User: The target is a DUF2007 domain-containing protein from Betaproteobacteria: MRRVYVATTPLDAYLLRDQLAHAGIDAKVFNEFARGALGDIPCDAAQPQLWVDDEDEARAESVVRDFATRRATAGSRSCRHCGEENPESFELCWNCGAGL

The starting nanobody, numbered sequentially, is: DVQLVESGGGLVQAGGSLGLSCAASGTLSDDGRVGWYRQAPGKQREMVATSNIGGRTYYADSAKGRFTISRDNAKNTVYLQMNSLKPEDTAVYYCNYMVLVDGGREVHYWGQGTQVTVSS

Structure prediction before any mutation:
Amino acid sequence: MRRVYVATTPLDAYLLRDQLAHAGIDAKVFNEFARGALGDIPCDAAQPQLWVDDEDEARAESVVRDFATRRATAGSRSCRHCGEENPESFELCWNCGAGL
Amino acid sequence: DVQLVESGGGLVQAGGSLGLSCAASGTLSDDGRVGWYRQAPGKQREMVATSNIGGRTYYADSAKGRFTISRDNAKNTVYLQMNSLKPEDTAVYYCNYMVLVDGGREVHYWGQGTQVTVSS
């Protein structure tokens, strides 16, 4: 398996996994608190990671590039209740459901 | 499509307890956020309790320590246990299910609501 993305937020990881699935690519989401088969990762501030099978890497990199480009141009705002980042278009926090 | 039906509302005296249920007609994904919201007449709908995609729970300040959200995936049902009820808890309570879809869009499913009335 190869790592194809390190997400800034858990939201981005879930959205990218969904887009990879639509392209027919099975991706696994890991964070530093969920140990992978490859060893221990010390993590006081883990970031989610997406991993794919080696044969899918090239196709996945194309999907990831398009995703990252769209995310780089999108605005965001922090939830006052839980602190998670949300797209500016959201009315309710994706994480805790409080009003934004 | 998912349809949500709330039940368990009613009239209860202050200090009492009430359990709400929300039955889903379709399978609730583990990747979805569930929650309870309430709306009193003339007020905006507000979050009461939610369980996020990872199963962590969040509560409004007014509900902390009194209300408990829980989820039974085998029954496709979400619960809200409300204890130590106060007249200001009087509202229509709505069940919400949210999933994230293509391109970072939230899709929300709402129930029709169940009335909770707390008398002094």

Model: All structures and outcomes here are computed predictions, with nothing measured in a lab.

User: What do R33Y, Y58F and Y59L do to the nanobody?

Model: R33, Y58 and the Y59 backbone hydrogen-bond to target C93, N95 and H81, respectively. The mutant is predicted to bind far worse. It has no reliable pose, so the cause is unclear.

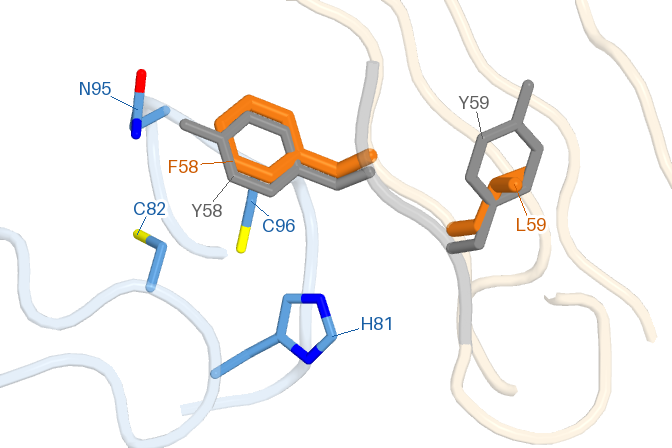
Y58F and Y59L near target H81 and N95, with old side chains gray, new ones orange and target residues blue. Dashes in these pictures mark polar contacts in a single prediction; the text goes by what most predictions agree on, which may be fewer bonds.

User: What about G54F, Y58H, E106Q and H108N?

Model: G54 has no steady contact, while Y58, E106 and H108 meet target N95, F90 and L92, respectively. Predicted affinity rises, making this the incumbent, or running best. F54 nestles against target P10, Y14 and W94, H58 keeps the N95 hydrogen bond, and Q106 bonds to the backbone of target E91 and L92. Covering the hydrophobic patch plausibly helps, though no substitution is isolated.

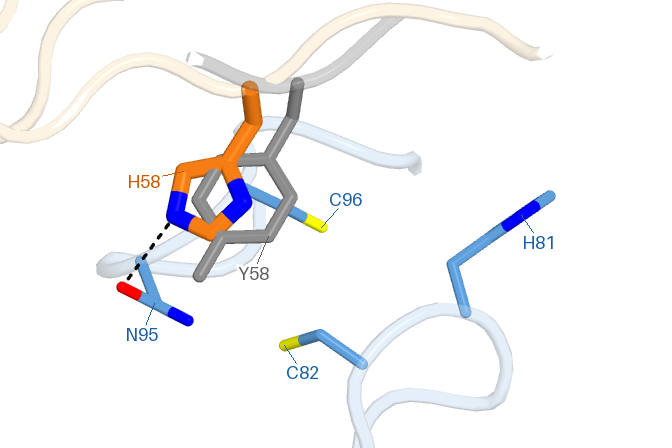
Y58H beside target H81, N95 and C96.

User: And N96R, G103D and N108Q on that incumbent?

Model: N96 and N108 graze target L92, and G103 brushes target L15. Predicted affinity falls sharply, with no dependable pose. New charges beside leucines may be unwelcome.

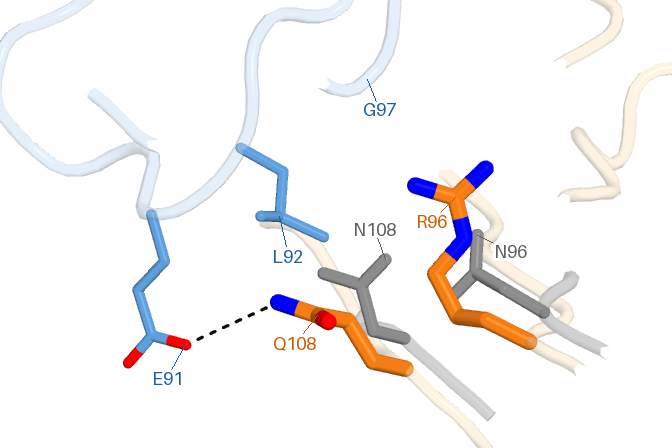
N108Q and N96R near target E91 and L92.

User: How do D31I, T50N, G103F and Q106H fare?

Model: D31 hydrogen-bonds to target Y14, T50 and Q106 bond to target backbone, and G103 skims target L15. Together the substitutions are predicted to diminish binding. F103 reaches target F67, R70 and R71, but I31 leaves Y14 and H106 lacks the bond to target L92, losses that may outweigh the added packing.

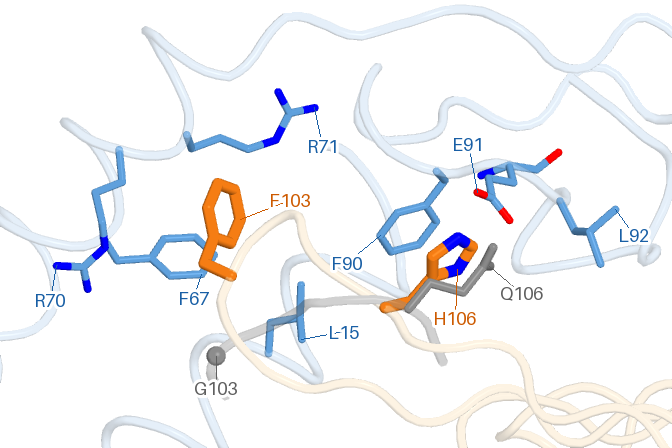
Q106H and G103F among target L15, F67, F90 and E91.

User: What happens with R33M, T50W, R56M and Q106I?

Model: R33, T50 and Q106 hydrogen-bond to backbone in the target's E91–C96 loop, while R56 has no steady partner. This is a far poorer predicted binder. Its placement is uncertain, but losing polar groups and adding bulk could spoil the fit.

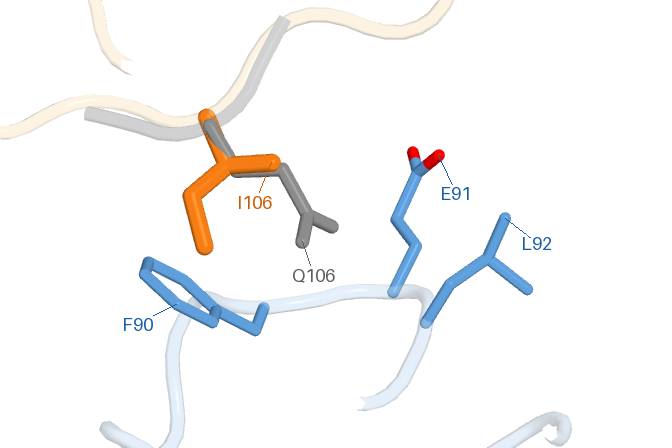
Q106I, laid onto the incumbent's pose, by target F90, E91 and L92.

User: And N52T, R56Q and G104N?

Model: N52 hydrogen-bonds to target N95, R56 is free, and G104 grazes target L15 and F90. The mutant is predicted to bind worse. Q56 meets target F33, but T52 lacks the N95 bond and F54 leaves target Y14, either of which could matter.

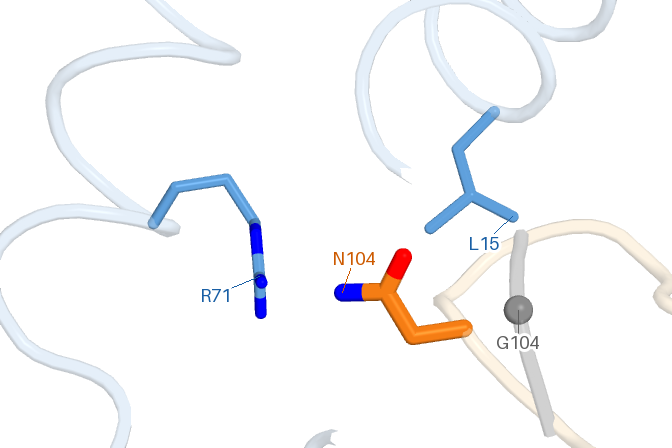
G104N near target L15 and R71.

User: What of D31H, R33L, T50L and I53P?

Model: D31 and I53 touch target Y14, while R33 and T50 bond to the target loop's backbone. The set is predicted to be severely damaging. No trustworthy pose emerges, though leucine cannot make those side-chain bonds and proline may distort CDR2.

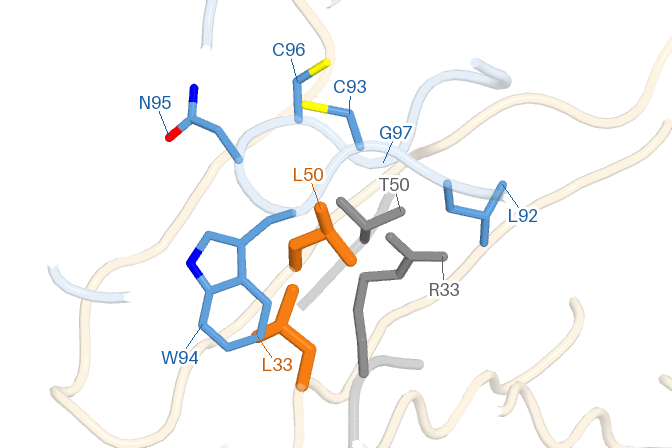
R33L and T50L beside target C93, C96 and G97.

User: How about I53W, N96Y and N108L?

Model: I53 rests against target Y14 and W94, and both asparagines lightly touch target L92. Predicted affinity falls steeply. All three replacements pack against those same residues, but R33 and H58 lose their bonds to target C93 and N95. Extra bulk may push the binder off the loop.

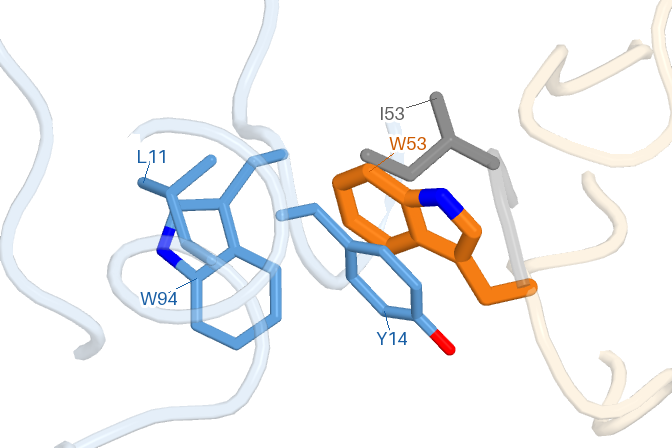
I53W beside target L11, Y14 and W94.

User: What do R33Y, H58L, L100G and G104R do?

Model: R33 and H58 bond to target C93 and N95, L100 lies against target Y14, L15 and F90, and G104 makes only glancing contact. The mutant is predicted to bind much worse. Y33 engages the loop, but L58 loses the N95 bond, G100 gives up its packing, and R104 nears the like-charged target R70. Any of these could contribute.

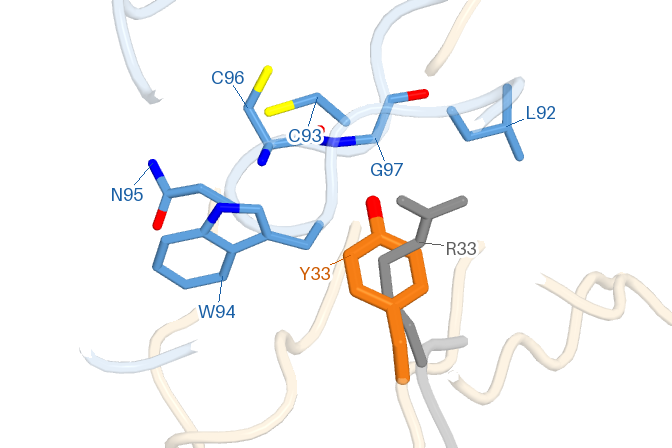
R33Y near target W94, C96 and G97.

User: And D30S, F54G and T57K?

Model: Only F54 has steady contacts, with target P10, Y14 and W94. The result is a poorer predicted binder. G54 merely brushes target F33, and binder D31 and L100 lose their packing against Y14, suggesting that the ring also steadies its neighbours.

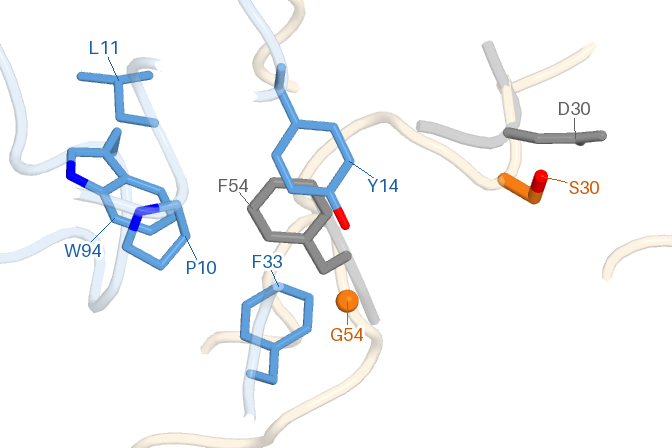
F54G and D30S with target P10, Y14, F33 and W94.

User: What about D31M, F54G, H58Y and N108L?

Model: D31 and F54 touch target Y14, H58 bonds to target N95, and N108 grazes target E91 and L92. Predicted affinity falls. M31, Y58 and L108 keep or extend these contacts, so the missing F54 ring is the likeliest cause.

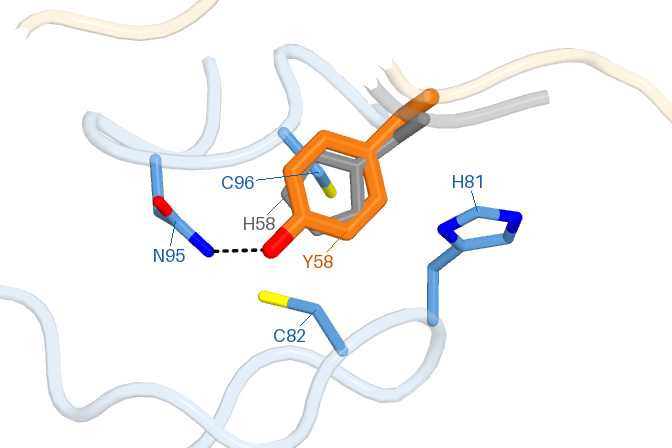
H58Y beside target H81, N95 and C96.

User: How do N52K, I53G and F54I fare?

Model: N52 bonds to target N95, while I53 and F54 cover target Y14 and W94. The combination is predicted to be damaging. K52 reaches W94, but G53 and I54 find no steady partner, and positions 52 and 58 lose their N95 bonds, probably loosening CDR2's hold.

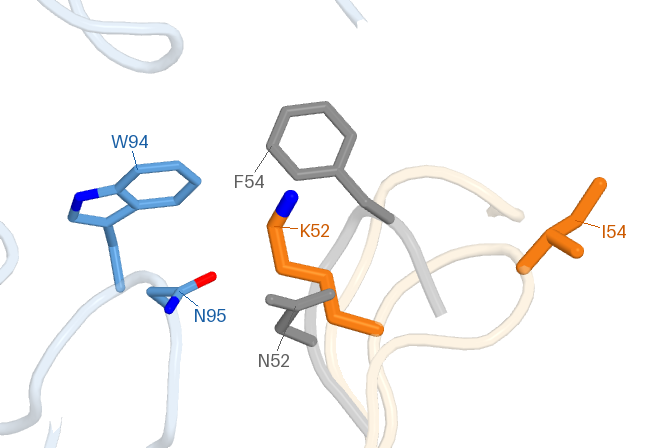
F54I and N52K near target W94 and N95, with the old binder laid onto the new pose.

User: And R33G, D102Y and V107E?

Model: R33 bonds to the backbone of target C93 and touches target G97, while D102 and V107 lack steady contacts. The set is predicted to boost binding, and this mutant becomes the incumbent. Y102 leans on target H22, G33 and E107 have no steady partners, and N52 and H58 gain bonds to the target N95 backbone. Tyrosine packing may help, or glycine may let the loop settle closer, but the effects cannot be separated.

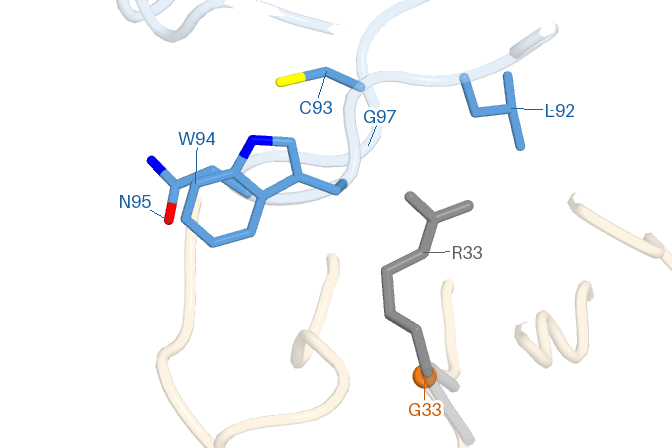
R33G beside target C93, N95 and G97.

User: What do L28I, F54G and Y102D do to that incumbent?

Model: L28 is free, F54 covers the hydrophobic patch, and Y102 touches target H22. The mutant is predicted to bind worse. The pose shifts, G54's backbone bonds to target R35, and D102 nears target D18. Lost aromatic packing and charge repulsion are plausible reasons.

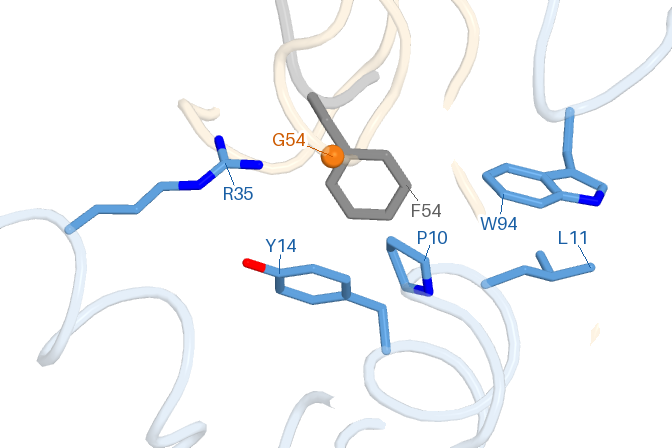
F54G among target P10, Y14, R35 and W94.

User: What about F54G, R56G, Y102D and N108L?

Model: F54 and Y102 cover the patch and target H22, while the incumbent's R56 and N108 hydrogen-bond to target R35 and E91. Predicted affinity falls. Both bonds vanish, G54 leaves the patch largely bare, and D102 again approaches target D18. L108's packing against target E91 and L92 apparently cannot compensate.

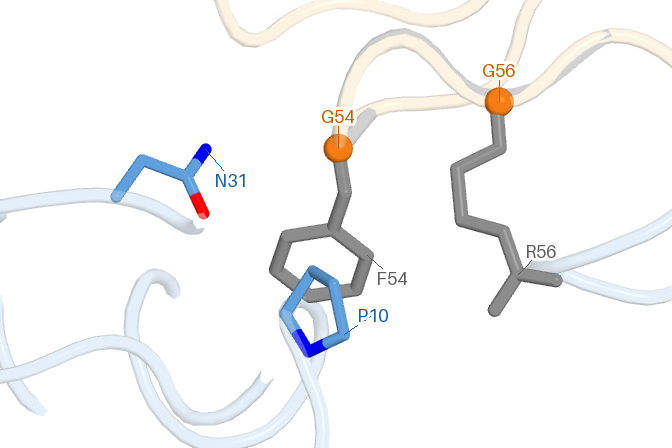
F54G and R56G near target P10 and N31, with the old binder laid onto the new pose.

User: And N52D, F54Y, R56K and H58D?

Model: N52 and H58 bond to target N95, F54 sits on the patch, and R56 bonds to the target R35 backbone. The substitutions are predicted to diminish binding greatly. Y54 moves to target E32 and F33, and although K56 bonds to N95, neither aspartate does. Disturbing both anchors together probably explains the drop.

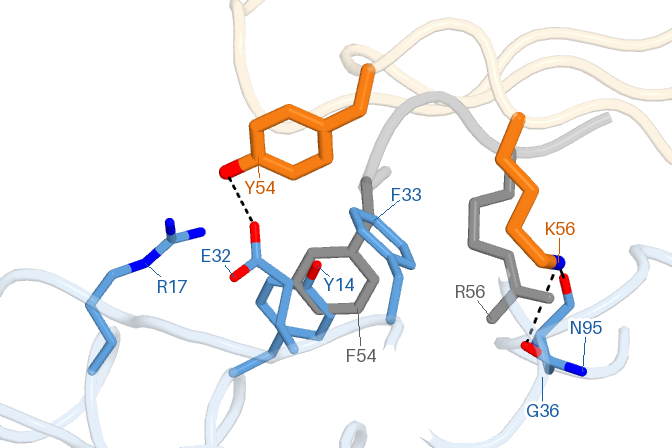
F54Y and R56K near target E32, F33 and N95, with the old binder laid onto the new pose.

User: Which design is best overall?

Model: It carries G54F, Y58H, E106Q and H108N, plus R33G, D102Y and V107E. It is predicted to bind far better than the start, with moderate confidence in the modelled interface: DVQLVESGGGLVQAGGSLGLSCAASGTLSDDGGVGWYRQAPGKQREMVATSNIFGRTHYADSAKGRFTISRDNAKNTVYLQMNSLKPEDTAVYYCNYMVLVYGGRQENYWGQGTQVTVSS

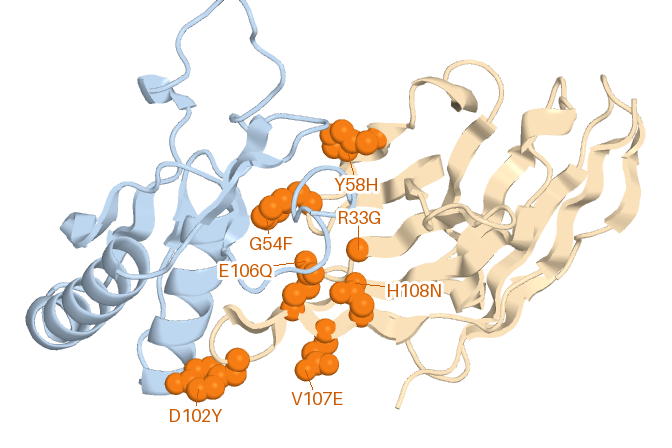
The final complex, with the target pale blue, the binder pale orange and side chains differing from the start as orange spheres.

User: What does this target want from a binder?

Model: The predictions favor hydrophobic cover for its helices: F54 over target P10, Y14 and nearby W94, I53 and L100 against Y14, and Y102 against target H22.

Along the target's E91–G97 loop, they favor uncharged hydrogen-bonding side chains. Binder N52 and H58 pair with N95, N108 pairs with E91, and Y37, T50 and Q106 engage the backbone, while W110 rests on target L92. Position 33 can do without its arginine.

Because substitutions come in groups, each preference is an inference. Still, the predictions argue against stripping F54 or L100, crowding the loop with bulky residues, breaking the N95 hydrogen bonds, or placing like charges near target D18 and R70.